A lone histidine stands on the strands that form this binding site, between a pair of glutamates and a patch of isoleucine and leucine side chains. The target is a DUF4864 domain-containing protein from Rhodocytophaga, and the binder is a 65-residue miniprotein with two helices.

Target: MLIHLSIDQPMPSPDILPQQVVAIQLKALQDNDETNTGISITFNFAAPDNKAYTGPLDKFIQLVKNPVYAPLLNFKKCEVNKIHIEGDEAQQIVIITDQTGKKSAFLFSLSKQQNGPYQNCWMTDSVIRLAYEDKLVKA

Starting binder: SLEERLEIALRKLVRFMRDNRDDTKGEFFFFRPPSEKNPEYRRLYNQLKDVVEEVIEKKEREEAQ

The two are predicted to dock like this:
Amino acid sequence: MLIHLSIDQPMPSPDILPQQVVAIQLKALQDNDETNTGISITFNFAAPDNKAYTGPLDKFIQLVKNPVYAPLLNFKKCEVNKIHIEGDEAQQIVIITDQTGKKSAFLFSLSKQQNGPYQNCWMTDSVIRLAYEDKLVKA
Amino acid sequence: SLEERLEIALRKLVRFMRDNRDDTKGEFFFFRPPSEKNPEYRRLYNQLKDVVEEVIEKKEREEAQ
């Protein structure tokens, strides 16, 4: 019975460009299922400070499933703007169309790690929702 | 152009966050909308949000046609 334990999740690597880091996470979130493997993959790319604040994984899963961020899960399509890279920092705006046709926008911010086990790997520092309705700010 | 306005708004917000990392860290790392306790961050976020809303509206019009 080798089919279950041989599956490797994507992990940060110096060979992965910052826009590819975003694309890996978006694909994983789009394909997320009842095991939450897509969210787990997304968490693999969270930078250490992000992980320290949003983790452990069980907490991170609840954060992503919150109505503010839930449009990232199982979306119909995404459209990305050109990534902006300045030195060791990068940002990309992502527009999500959910299964009901409603659009939402997110700002992905990344940095290239300067030390640690993922030195020289691009990782996600934050994802913030843009175009959020004012009436939802209180939540 | 709308694309140029988006780039300008994004760069202003990013520059502010970089220059004010200690003051904006909580706003940025928490997956939350801006708070009233950091009014310049809120202003720059809202400028970007307004342009993004225009981008979304344009896409919706194009898809309806």

The structures are computed, and each effect comes from a model's rating of the predicted interface, with nothing measured. Each trial alters the template, the best design so far, and its mutations carry forward only where stated. Mutated residues are the binder's, and the residues they touch are the target's.

Q: L10 rests on I93 and L107, K49 lies against A131, and V55 grazes I95. Does L10->F + K49->W + V55->K help or hurt?

A: It is predicted to hurt badly. F10 adds H84 and Q91, W49 adds L130, and K55 brushes N81, but the binder's E53 and K59 lose their packing on A131 and I95. The added bulk may shift the second helix.

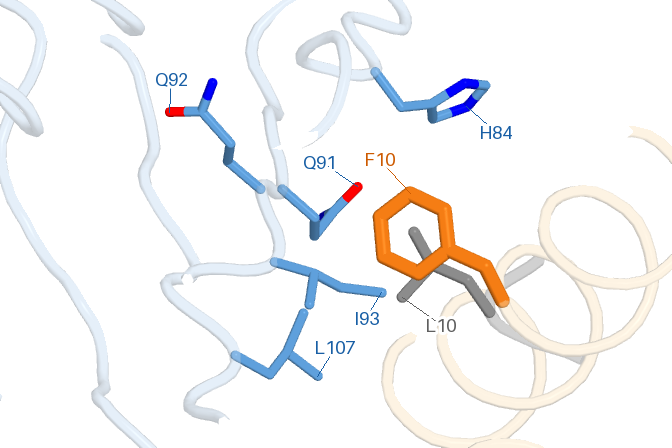
L10->F near target H84, Q91, I93 and L107, with the old side chain gray, the new one orange and the target's residues blue. The close-ups each come from a single predicted structure, whose polar contacts are dashed; only those that persist from model to model count as bonds in the text.

Q: V14 touches Q91, F30 has no steady partner, and E63 forms salt bridges with K77 and K103. Does V14->L + F30->Q + E63->M sacrifice binding strength?

A: Yes, predicted strength falls sharply. L14 keeps Q91, and Q30 hydrogen-bonds to N50 and, through a backbone bond, to Y69. Uncharged M63 gives up both salt bridges, plausibly the main cost.

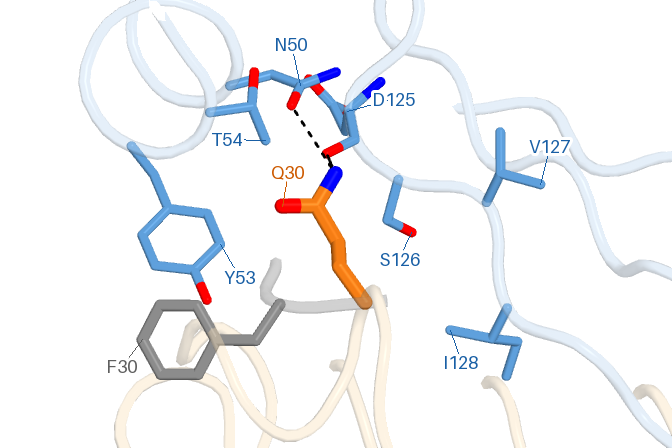
F30->Q near target N50, Y53 and S126.

Q: R21 pairs with E89, F29 skims T54, D125 and S126, and F31 grazes Y69. Does R21->H + F29->Y + F31->E compromise recognition of the target?

A: No, modelled recognition is about the same. H21 loses the salt bridge, while Y29 settles on N50 and Y53, and E31 on L63. Either that bridge matters little or the new packing offsets it.

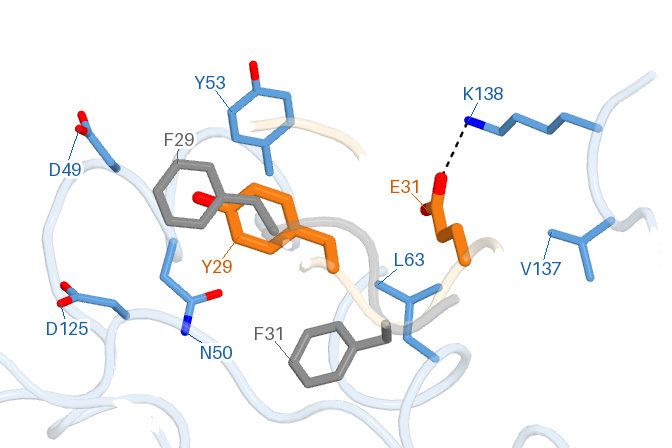
F29->Y + F31->E near target N50, Y53 and L63.

Q: F28 lies on S126 and I128, F29 skims T54, D125 and S126, and K49 touches A131. How does F28->V + F29->Y + K49->A change affinity?

A: It raises predicted affinity, and this design becomes the template. V28 keeps both partners and adds a backbone hydrogen bond to S126, Y29 packs on N50 and Y53, and A49 retains A131. The binder's F30 now reaches V127. Smaller side chains may let the binder sit closer, though no mutation can be credited alone.

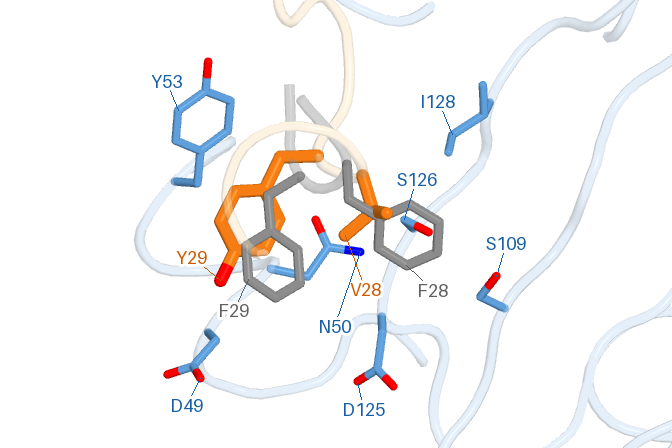
F28->V + F29->Y near target N50, Y53, S126 and I128.

Q: R11 leans on H84, L13 grazes L107, and E60 lies along K103. What does R11->L + L13->T + E60->F do to complex formation?

A: Complex formation is predicted to be disfavoured. L11 keeps H84, but T13 has no steady contact and F60 only brushes G101 and K103. Threonine suits helices less well than leucine, and removing an acid beside a target lysine may also cost something.

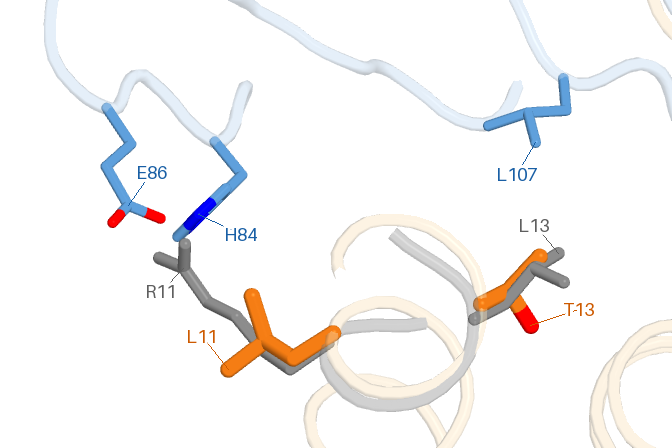
R11->L + L13->T near target H84, E86 and L107.

Q: E7 touches H84, R18 forms salt bridges with E86 and E89, and E63 with K77 and K103. Does E7->R + R18->T + E63->I help or hurt?

A: The prediction is that it hurts greatly. R7 leaves H84, T18 manages only a hydrogen bond to E89, and I63 just grazes K77. Losing charge pairs on both helices is the likely cause.

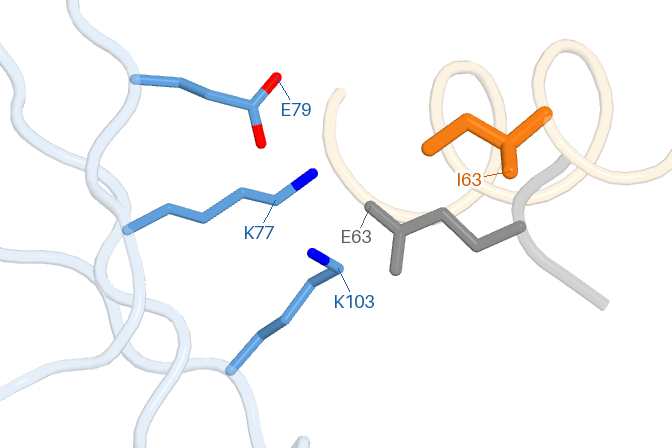
E63->I near target K77, E79 and K103.

Q: Y29 rests on N50 and Y53, E60 lies along K103, and E63 pairs with K77 and K103. Does Y29->H + E60->H + E63->D sacrifice binding strength?

A: No, predicted strength is preserved. H29 keeps Y53, H60 keeps K103, and D63 holds both salt bridges. This suggests that negative charge matters more than length at position 63, and that position 60 need not be acidic.

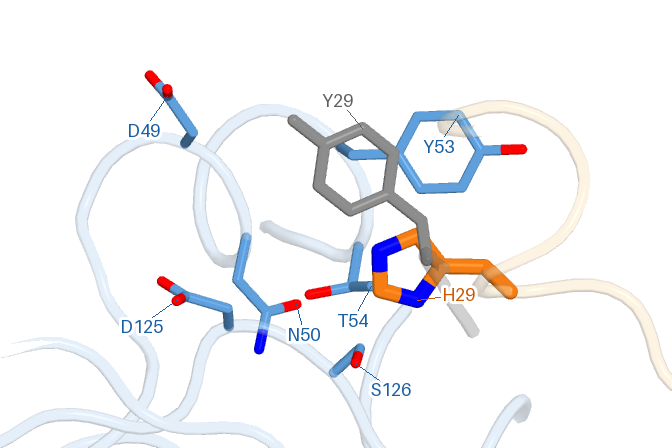
Y29->H near target N50, Y53 and T54.

Q: L10 now sits against H84, Q91 and L107, R18 pairs with E86 and E89, and V52 skims I93, A105 and L130. Does L10->W + R18->H + V52->W compromise recognition?

A: Yes, predicted recognition is severely compromised. The model cannot place the binder reliably, so the new contacts are unknown. Two tryptophans may overcrowd the face that meets the target's strands, while histidine is a poor substitute for arginine's charge.

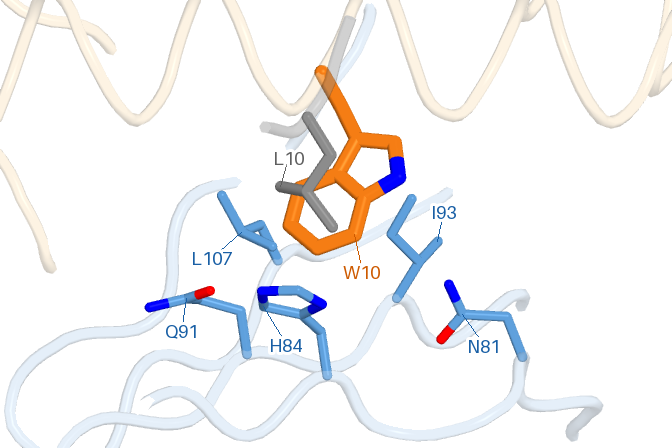
L10->W near target H84, Q91, I93 and L107.

Q: R11 leans on H84, F30 nestles among the target's F60, Y69 and V127, and V55 grazes I95. How does R11->K + F30->V + V55->F change affinity?

A: Computed affinity drops. K11 keeps H84 and F55 packs on I95, but V30 merely brushes Y53. Valine is probably too short to fill the hydrophobic space that the ring occupied.

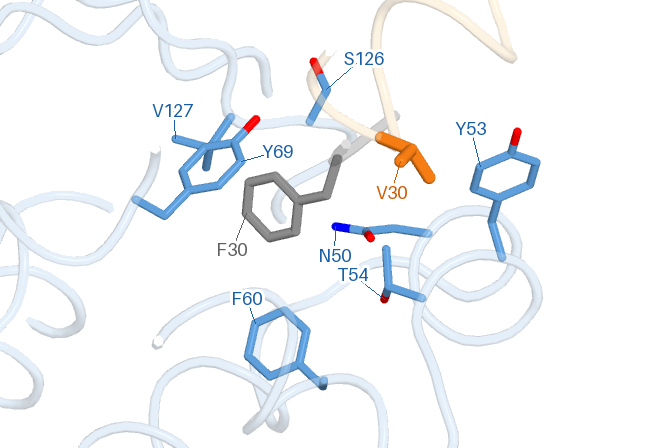
F30->V near target Y53, F60, Y69 and V127.

Q: V14 touches Q91, R21 pairs with E89, and A49 sits on A131. What does V14->N + R21->M + A49->T do to complex formation?

A: The model disfavours it. N14 adds a hydrogen bond to Q91, M21 has no steady partner, and T49 stays on A131. The same salt bridge went without net harm in the third trial, so the cost may lie in asparagine and threonine, both polar and modest helix formers.

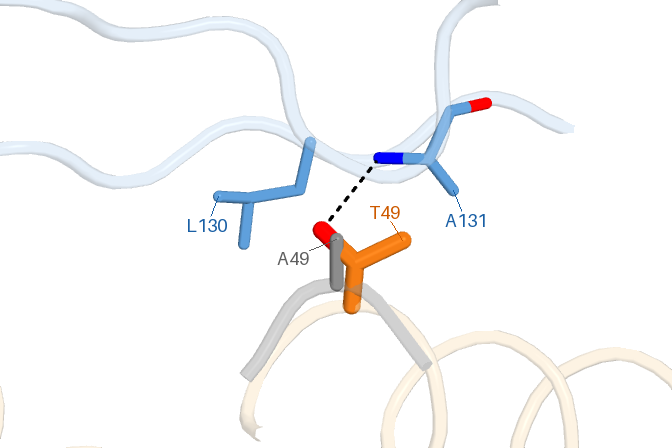
A49->T near target L130 and A131.

Q: N46, on the second helix, has no steady target contact. Does N46->F help or hurt?

A: It is predicted to help, and the template takes it on. F46 packs against Y132 in a target loop. As the only mutation it earns the credit, probably because one aromatic ring against another buries surface that asparagine left unused.

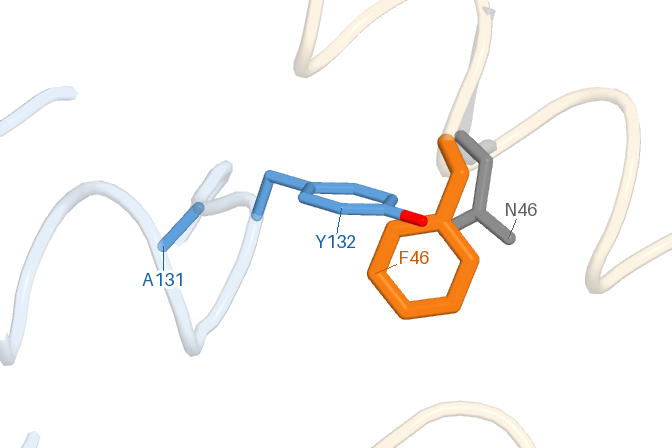
N46->F near target A131 and Y132.

Q: F31 spreads over L63, N66, V68 and Y69, L48 rests on L130, and K59 touches I95 and K103 while pairing with E79. Does F31->M + L48->D + K59->R sacrifice binding strength?

A: Yes, a great deal of predicted strength is lost. M31 packs on L63, V64 and Y69, and R59 keeps the salt bridge but not I95. D48 abandons L130, and the binder's L10 slips off H84 and L107. A charge in this hydrophobic patch likely upsets the seating of both helices.

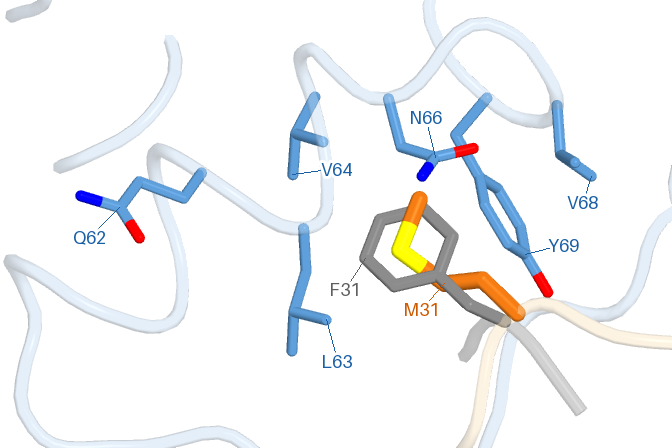
F31->M near target L63, V64 and Y69.

Q: L10 touches H84 and L107, V14 touches Q91, and Y29 rests on Y53. Does L10->V + V14->I + Y29->E compromise recognition?

A: No, predicted recognition is essentially unaffected. V10 moves onto Q91 and I93, I14 keeps Q91, and E29 both packs on and hydrogen-bonds to Y53. Modest aliphatic swaps seem to suit these strands, and position 29 appears not to need a ring.

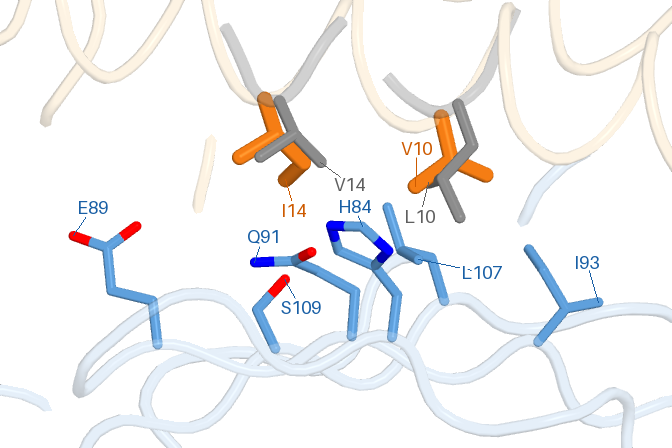
L10->V + V14->I near target H84, Q91, I93 and L107.

Q: K59 lies against E79, I95 and K103, with a salt bridge to E79. How does K59->I change affinity?

A: It leaves predicted affinity about unchanged. I59 packs on E79 and K103 without the bridge, while the binder's V52 and V55 gain I93 and I95. The charge seems dispensable, perhaps because nearby packing compensates.

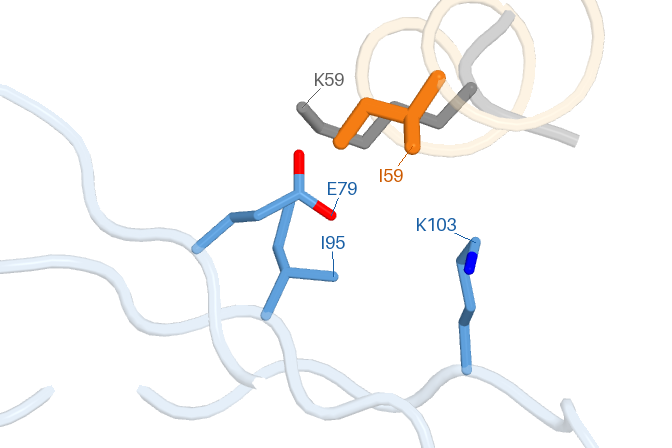
K59->I near target E79, I95 and K103.

Q: K25 grazes Y53, Y29 rests on it, and F31 covers L63, N66, V68 and Y69. What does K25->E + Y29->R + F31->V do to complex formation?

A: Complex formation is predicted to suffer. E25 loses Y53, R29 keeps it, and V31 only skims V68 and Y69. Valine may give up the ring's packing while offering nothing in return, though the two charge changes could be responsible instead.

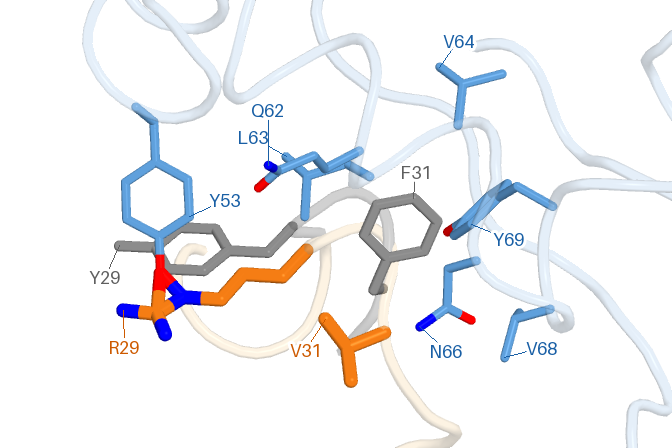
Y29->R + F31->V near target Y53, V68 and Y69.

Q: N38, in the loop between the binder's helices, has no steady target contact. Does N38->D help or hurt?

A: It hurts, according to the model. D38 also finds no partner. The binder's F30 gains T54, and its F31 trades N66 for a backbone hydrogen bond to Y69, but these shifts do not explain the loss.

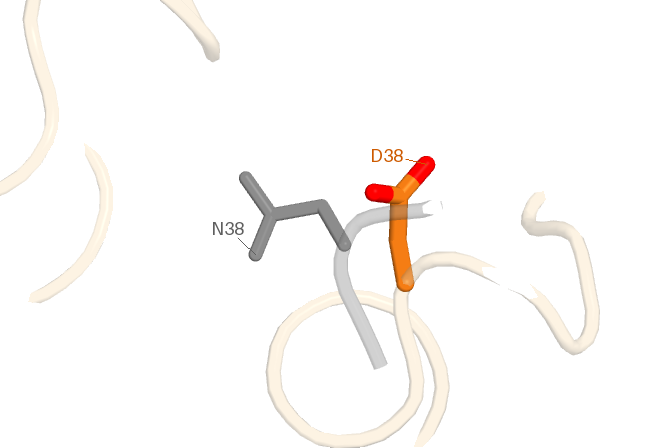
N38->D, with no target residue close enough to be drawn.

Q: R21 pairs with E89, F31 covers L63, N66, V68 and Y69, and D50 has no steady partner. Does R21->W + F31->G + D50->A sacrifice binding strength?

A: No, predicted strength improves, and the template adopts all three mutations. W21 makes no steady contact, G31 forms a backbone hydrogen bond to Y69, and A50 packs on Y132. The binder's K25 also settles on Y53. Glycine may let the loop adjust and alanine may suit the tyrosine's ring better than an acid, but their effects cannot be separated.

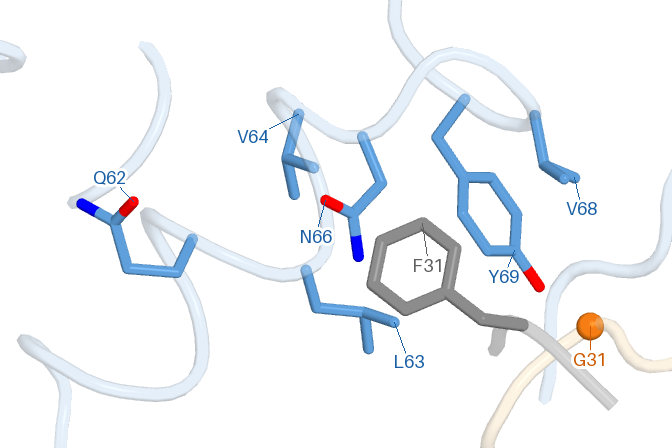
F31->G near target L63, V68 and Y69.

That design is the best overall, predicted to be far better than the start and modelled with a confident interface. It carries R21->W + F28->V + F29->Y + F31->G + N46->F + K49->A + D50->A.

Final binder: SLEERLEIALRKLVRFMRDNWDDTKGEVYFGRPPSEKNPEYRRLYFQLAAVVEEVIEKKEREEAQ

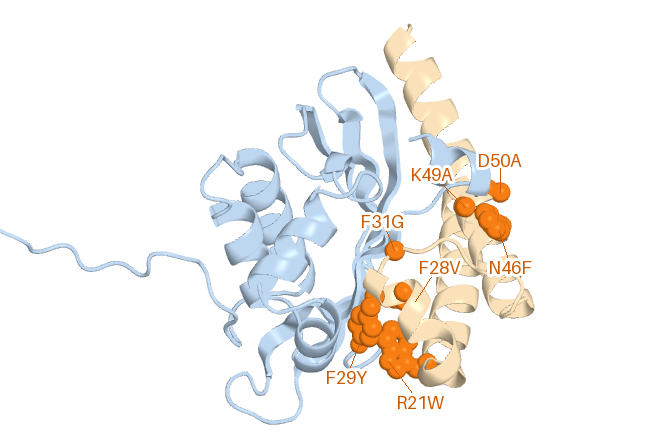
The whole final complex, with the target pale blue, the binder pale orange and the side chains that differ from the start as orange spheres.

What the predictions favour is a hydrophobic core with charge pairs at its edges. The binder's L6, L10, V14, V28, Y45, L48 and I56 cover the target's Q91, I93, I95, L107, I128 and L130, and binder Y45 also hydrogen-bonds to the backbone of target R129 and A131. Moderate aliphatic side chains suit binder positions 10 and 14. Target Y132 favours an aromatic ring at binder position 46, the only gain traced to a single mutation, with alanines alongside at 49 and 50.

At the edges, the predictions favour an acid at binder position 63 for target K77 and K103, and arginine at 18 for target E89. The binder's charges at 21 and 59 appear optional. Position 29 accepts several side chains against target Y53, phenylalanine stays at 30, and glycine can serve at 31.

Aspartate at binder position 38 is disfavoured on its own. On weaker evidence from combined mutations, the predictions also argue against large rings at 10, 49 or 52, an acid at 48, and loss of charge at 18 or 63.